# Fitting a minibinder to a bacterial tRNA-binding protein

A glutamine in a short, lysine-flanked strand is the landmark of this site on a bacterial tRNA-binding protein. Around it lie other strands and loops that mix hydrophobic side chains with exposed backbone.

Target sequence: MISWDDFTKIDIRTGTVIAAEEFAGLKNPAIKLEIDFGVLGILKSSAQLTKLYQPADLVGKQIAAVVNFPPKQIKNFFSECLVLGVYGEDGAVTLLSVDKPVENGAKIG

Starting minibinder, 64 residues: GPSYPAALYGSPDEDYTDEELEEMAYNYFRKGIEPSQEYLDELPPANREKFLAAYRELLARRNQ

All structures and outcomes here are computed, and no experiment supports the judgments about binding.

The binder lays a long N-terminal loop across the site, while two helices meet the glutamine, target Q73, and its neighbors. Mutations always refer to the binder. Each candidate is built from and compared with the incumbent, the best design so far.

## The binding loop and helix 1

Y9->M in the loop, together with M24->A in helix 1, is predicted to stabilize the complex greatly. Y9 lies against target F69, K72, C81 and L82 and hydrogen-bonds to the P70 backbone. M9 gives up K72 and P70 but adds P71, S79 and E80, and its backbone bonds to target S46 and S79. A flexible methionine may let the loop settle closer. A24 still touches target Q73, and binder Y16 gains contacts with Q73 and I74, though binder D15 loses its salt bridge to target K27. The two mutations share the credit and carry forward.

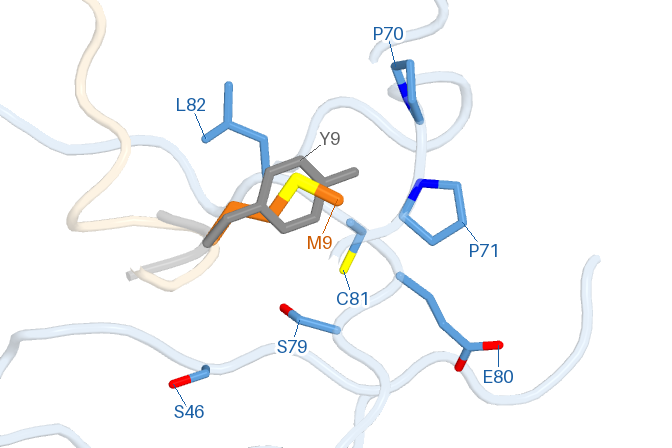
Y9->M beside target S46, P71, S79 and L82, with the old side chain gray, the new one orange and target residues blue. Throughout, dashed lines are the polar contacts of just the one model drawn; the description keeps to bonds found in a majority of the models.

The next candidate combines E14->H and Y16->Q in the loop with E20->Y and Y28->A in helix 1, and ranks far lower. No reliable bound arrangement emerges. In the incumbent, E14, Y16 and E20 surround target K75, while binder Y28 bonds to the backbone of target P71 and Q73. Removing acids and tyrosines together plausibly strips that strand of its partners.

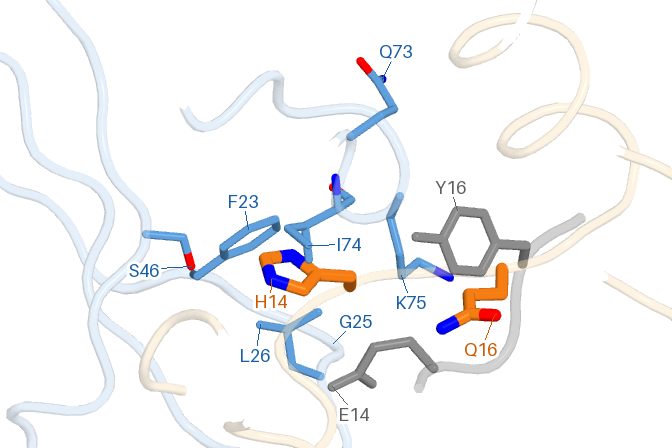
E14->H and Y16->Q, overlaid on the incumbent's pose, near target L26, Q73, I74 and K75.

With P44->K, in the loop after helix 2, predicted affinity increases. The proline has no lasting target contact, and the lysine sits near target K27, a like charge. Binder D13 and E14 also lose their hydrogen bonds to target N28. These contacts do not explain the gain, but K44 joins the incumbent.

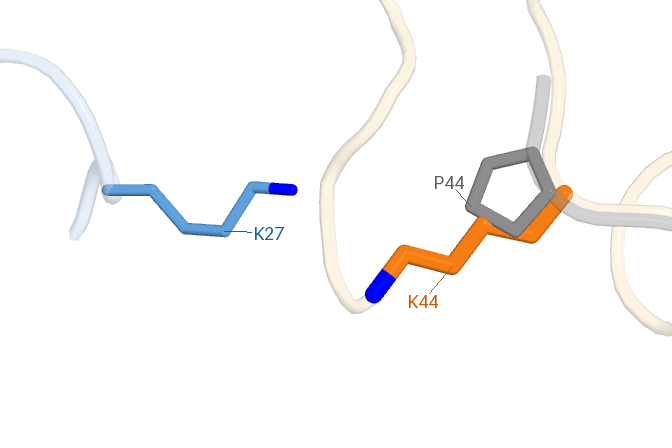
P44->K with target K27.

A24->L in helix 1 has a negative predicted effect. Either side chain touches target Q73, but with leucine, binder Y16 loses its bond to the Q73 backbone, P12 leaves target I74 and E14 slips off target K75. The bonds to target N28 return without making up for this. Extra bulk probably displaces the neighboring loop, and A24 stays.

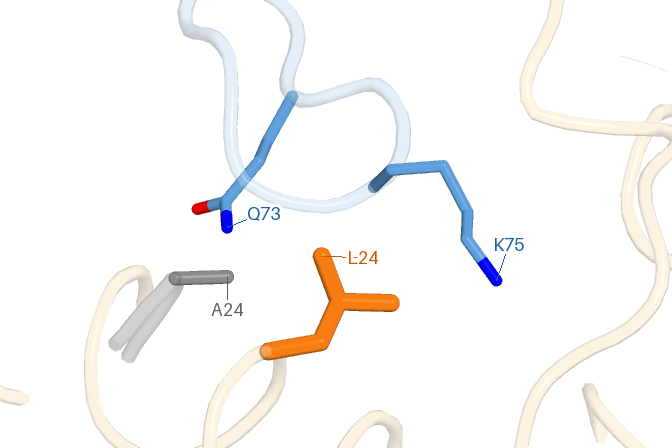
A24->L beside target Q73 and K75.

## Along the Q73 strand

Pairing Y16->M in the binding loop with S36->P just before helix 2 is predicted to destabilize the complex severely. The binder's placement becomes uncertain. Y16 rests against target I74 and K75 and bonds to the Q73 and K75 backbone, while S36 touches target P70. Methionine lacks the tyrosine hydroxyl and proline restricts the backbone, so either could be responsible.

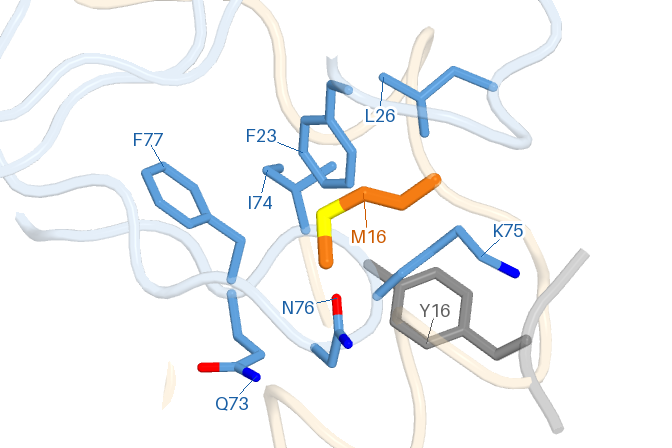
Y16->M, overlaid on the incumbent's pose, near target Q73, I74 and K75.

For M9->W, E14->D, A24->L and Y39->I together, predicted affinity decreases sharply. The model settles on no dependable complex. These mutations enlarge the residue beside target L82, shorten the acid beside target K75 and remove the helix 2 hydroxyl that reaches the Q73 backbone. Only L24 is separately shown to be unfavorable.

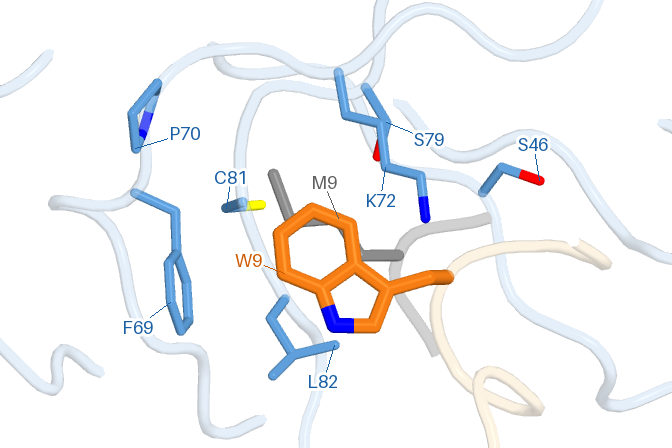
M9->W among target S46, F69, K72, C81 and L82.

A candidate carrying D15->N, N27->D, K31->D and Y39->Q ranks much lower. It cannot be placed with confidence. In the incumbent, the D15 backbone bonds to target K75, helix 1 residues N27 and K31 meet target Q73 and F78 respectively, and Y39 lies along target K72 and Q73. A short aspartate is probably a poor partner for the F78 ring, though no single cause is isolated.

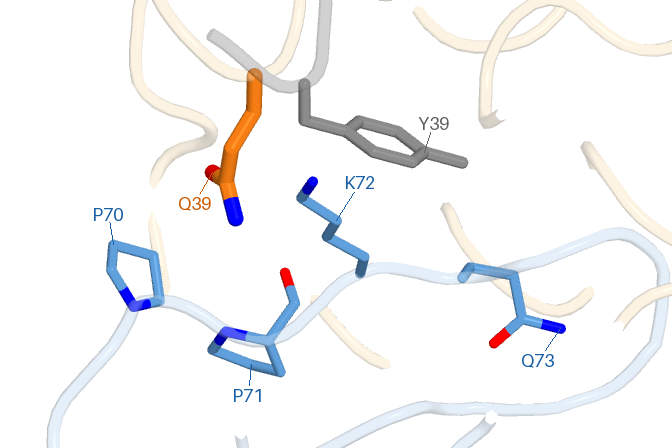
Y39->Q, overlaid on the incumbent's pose, near target P71, K72 and Q73.

## The loop near Q48 and I74

The predicted effect of S11->N, in the binding loop, is strongly negative. Serine only grazes target I74, whereas asparagine hydrogen-bonds to target Q48. Meanwhile, binder L8 and M9 lose their backbone pairing with target V83 and S46, and A7 loses its side-on contact with Q48. The new bond seems to come at the price of pulling the loop out of position.

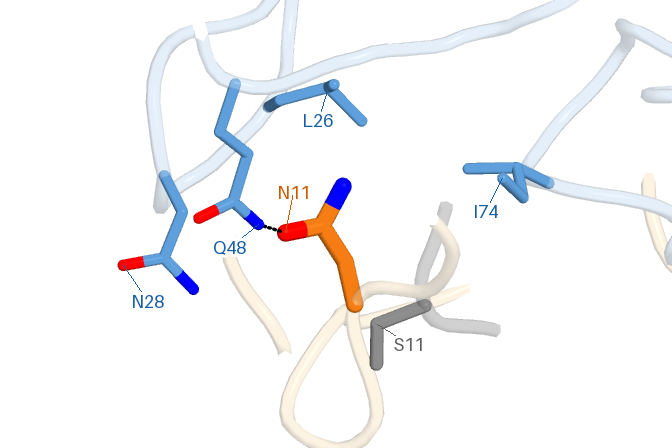
S11->N among target L26, N28, Q48 and I74.

Combining P2->R, S11->D and P12->A in the N-terminal loop with D41->E in helix 2 is predicted to stabilize the complex. Positions 2 and 41 have no persistent target contact before or after. D11 brushes target Q48 as well as I74, and A12 touches I74 more lightly than proline does. Such small shifts leave the gain unexplained. The mutations all enter the incumbent, with none credited individually.

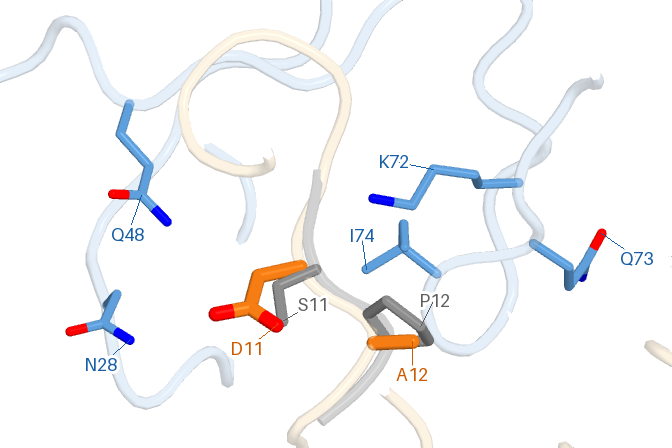
P12->A and S11->D near target N28, Q48 and I74.

## The lysines K72 and K75

Predicted affinity decreases steeply with D15->G, K31->N, Y39->F and E42->M. No trustworthy binding geometry results. In helix 2, F39 lacks the hydroxyl that bonds to the target Q73 backbone, and M42 cannot keep the salt bridge to target K72. Glycine may also loosen the loop near target K75, and N31 offers target F78 less hydrocarbon than lysine does.

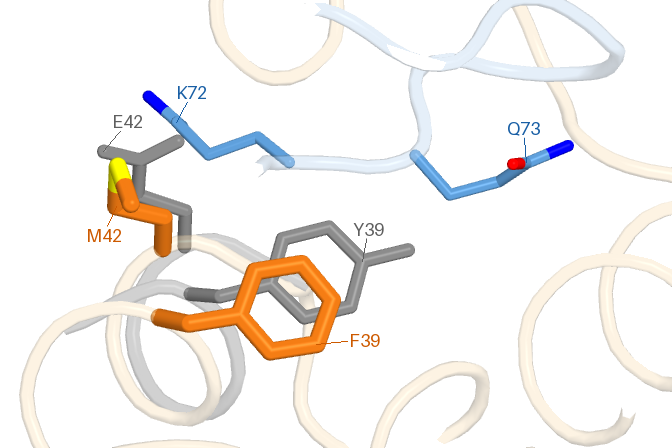
Y39->F and E42->M, overlaid on the incumbent's pose, beside target K72 and Q73.

E14->D with E20->L is predicted to be heavily destabilizing. The bound position is left unresolved. Loop residue E14 normally spans target L26, K27 and K75 and bonds to the K27 backbone, while E20 in helix 1 forms a salt bridge with K75. Aspartate keeps the charge with less reach, and leucine has no charge, so the pair probably leaves K75 poorly matched.

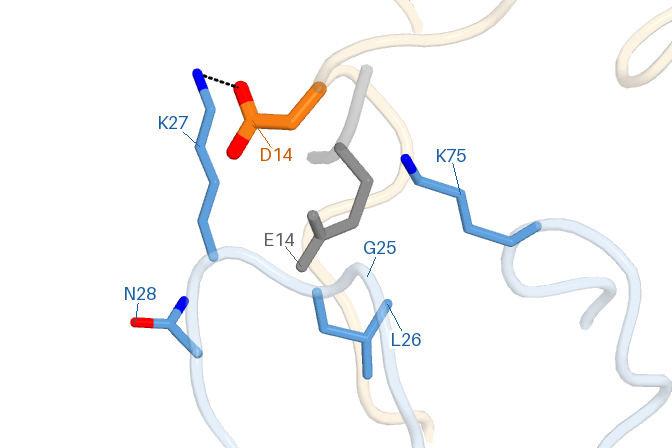
E14->D near target L26, K27, N28 and K75.

## The hydrophobic patch at F69 and L82

The loop mutations M9->W and D11->S yield a candidate that ranks lower. Tryptophan keeps target S79, C81 and L82 and adds K72, but loses F69, P71, E80 and methionine's backbone bonds. Binder L8 and G10 also lose their pairing with target V83 and S46. S11 just skims target I74, as in earlier incumbents, so the bulky ring is the likelier cause.

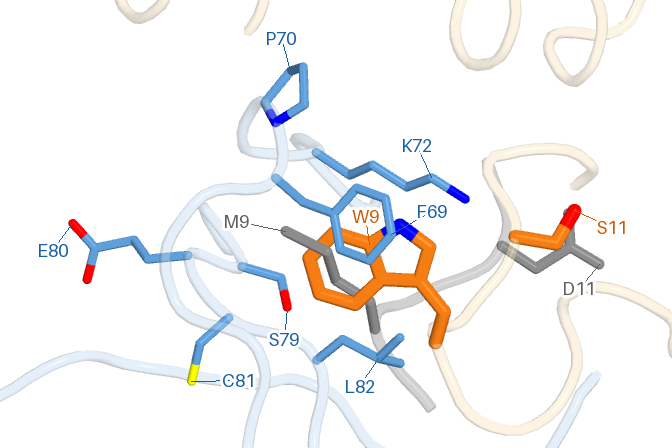
M9->W and D11->S with target F69, K72, S79, C81 and L82.

Y4->F, M9->W and D11->N in the loop, plus N27->E in helix 1, have a large negative predicted effect. F4 gains contact with target L82, and W9 lies against target F69, K72, C81 and L82 without the backbone bonds of M9. N11 lightly touches target Q73, and E27 meets Q73 without asparagine's hydrogen bond. Binder A7 and L8 lose their backbone pairing with target Q48 and V83, which added hydrophobic contact apparently cannot offset.

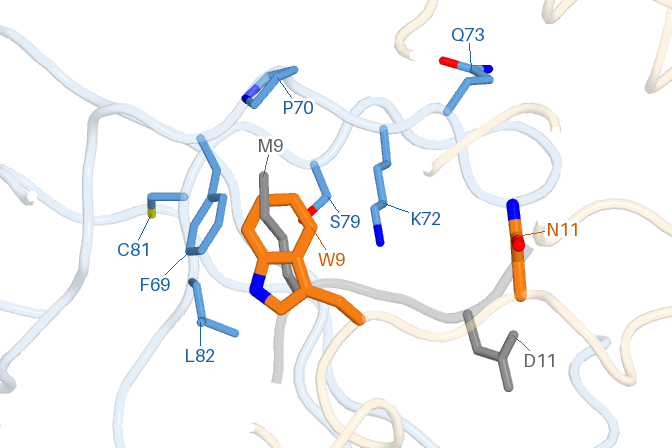
M9->W and D11->N near target F69, K72, Q73 and L82.

With M9->R, E14->N, Y28->F and E42->D, the candidate ranks far below the incumbent. Its docking is too uncertain to interpret. Arginine brings charge to the largely nonpolar patch around target L82, N14 removes an acid near target K27 and K75, F28 loses the hydroxyl serving the target P71 and Q73 backbone, and D42 has less reach toward target K72. Any of these could contribute.

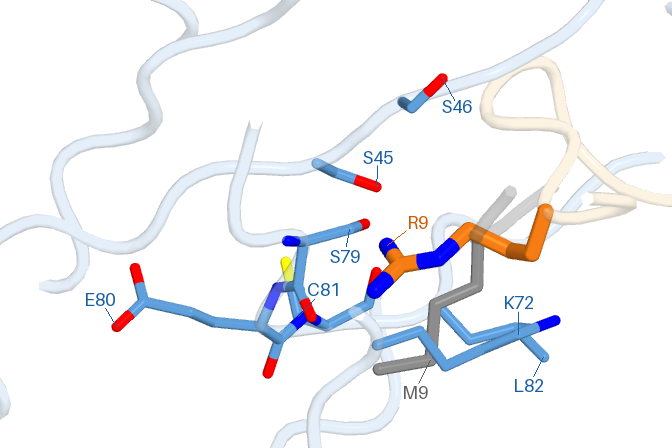
M9->R, overlaid on the incumbent's pose, among target S46, K72, S79 and L82.

M9->W, A12->D, Y39->I and E42->M together are predicted to destabilize the complex substantially. W9 again lacks methionine's backbone bonds, binder L8 leaves target V83, and D12 loses alanine's faint contact with target I74. In helix 2, I39 and M42 still touch target K72, but the Q73 hydrogen bond and K72 salt bridge are gone. Nonpolar contact seems a poor substitute here, although the loop changes confound the comparison.

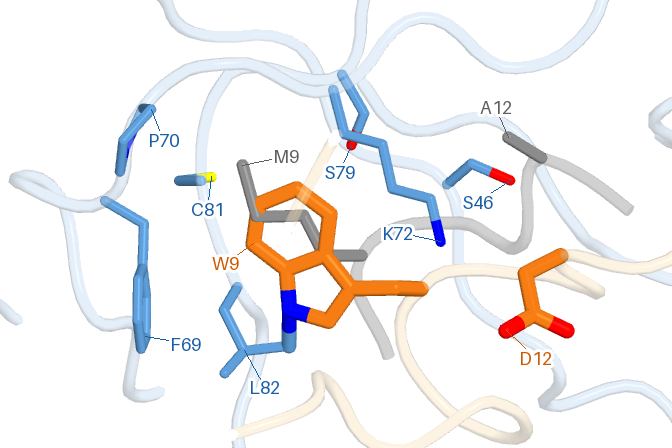
M9->W and A12->D with target S46, F69, K72 and L82.

## The loop from S46 to K75

When the loop takes A6->R and Y16->K, predicted affinity decreases greatly. No convincing complex forms in the model. A6 sits at the fringe of target K72 and Y16 lies against target K75, so both mutations put positive charge near a lysine. Repulsion is possible, but loss of the tyrosine's ring and hydroxyl is what all the position 16 variants share.

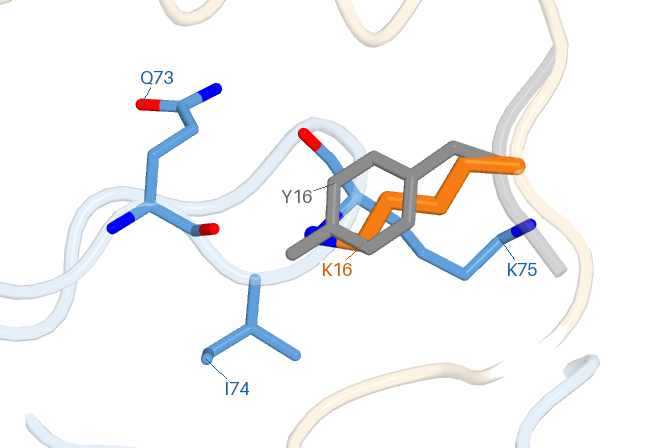
Y16->K, overlaid on the incumbent's pose, beside target Q73, I74 and K75.

E14->Q in the loop and Y39->L in helix 2 give a strongly negative predicted effect. The model cannot position this binder reliably. Glutamine keeps glutamate's length but drops its charge between target K27 and K75, while leucine cannot hydrogen-bond to the target Q73 backbone. Their separate costs are unknown.

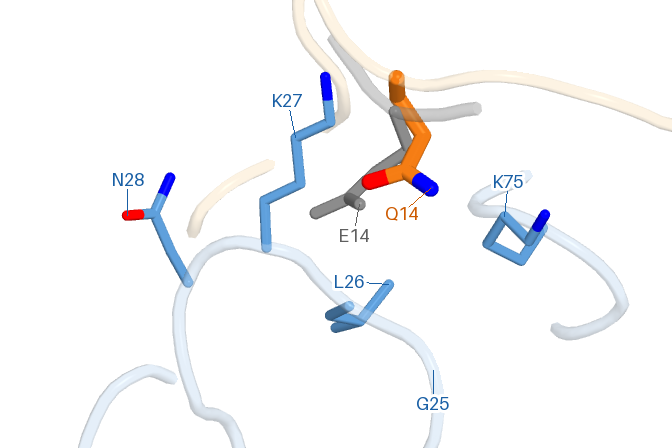
E14->Q near target L26, K27 and K75.

The adjacent loop mutations G10->F and D11->E rank much lower. The G10 backbone bonds to target S46 and K72, whereas F10 loses those bonds and rests against K72 and I74. E11 shifts to target N28, and binder A7 and L8 lose their pairing with target Q48 and V83. The loop probably needs glycine's small size to lie this close, though E11 may contribute.

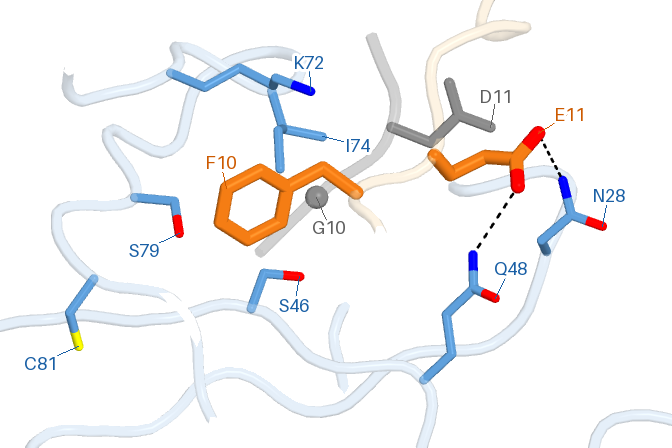
G10->F and D11->E among target N28, S46, Q48, K72 and I74.

## What the target wants

The best design carries P2->R, Y9->M, S11->D, P12->A, M24->A, D41->E and P44->K. It ranks far higher than the start and has a confidently predicted interface.

Final sequence: GRSYPAALMGDADEDYTDEELEEAAYNYFRKGIEPSQEYLEELKPANREKFLAAYRELLARRNQ

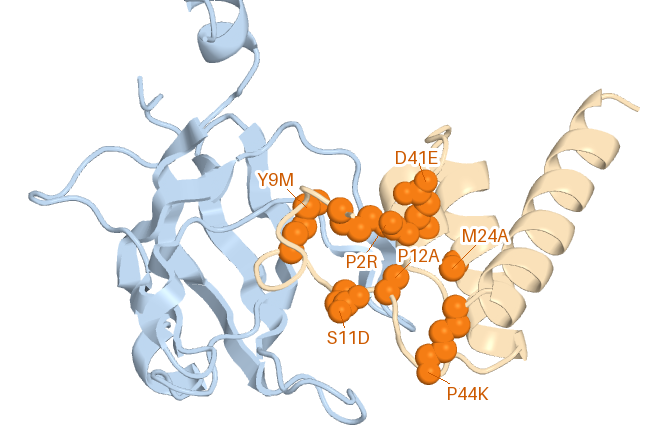
The whole final complex, with the target pale blue, the binder pale orange and side chains that differ from the start as orange spheres.

The predictions favor a closely fitted loop in which binder A7, L8, M9 and G10 pair their backbones with target Q48, V83 and S46. Within it, they favor leucine at 8 against target V83, Y87 and V93, flexible methionine at 9 beside target F69 and L82, and glycine at 10. Asparagine at 11 is best avoided, as, probably, are bulky rings at 9 and 10.

Along the Q73 strand, the favored design keeps binder Y16, Y28 and Y39, whose rings cover the surface while their hydroxyls reach target backbone. Binder N27 bonds to Q73, K31 and I33 cover target F78, and small alanine at 24 fares better than leucine. Acids meet the target's lysines, with binder D13 at K27, E14 and E20 at K75, and E42 at K72. Candidates that replace these tyrosines or glutamates all rank far lower, although always with other mutations present, so the evidence supports preserving the network more firmly than any one member.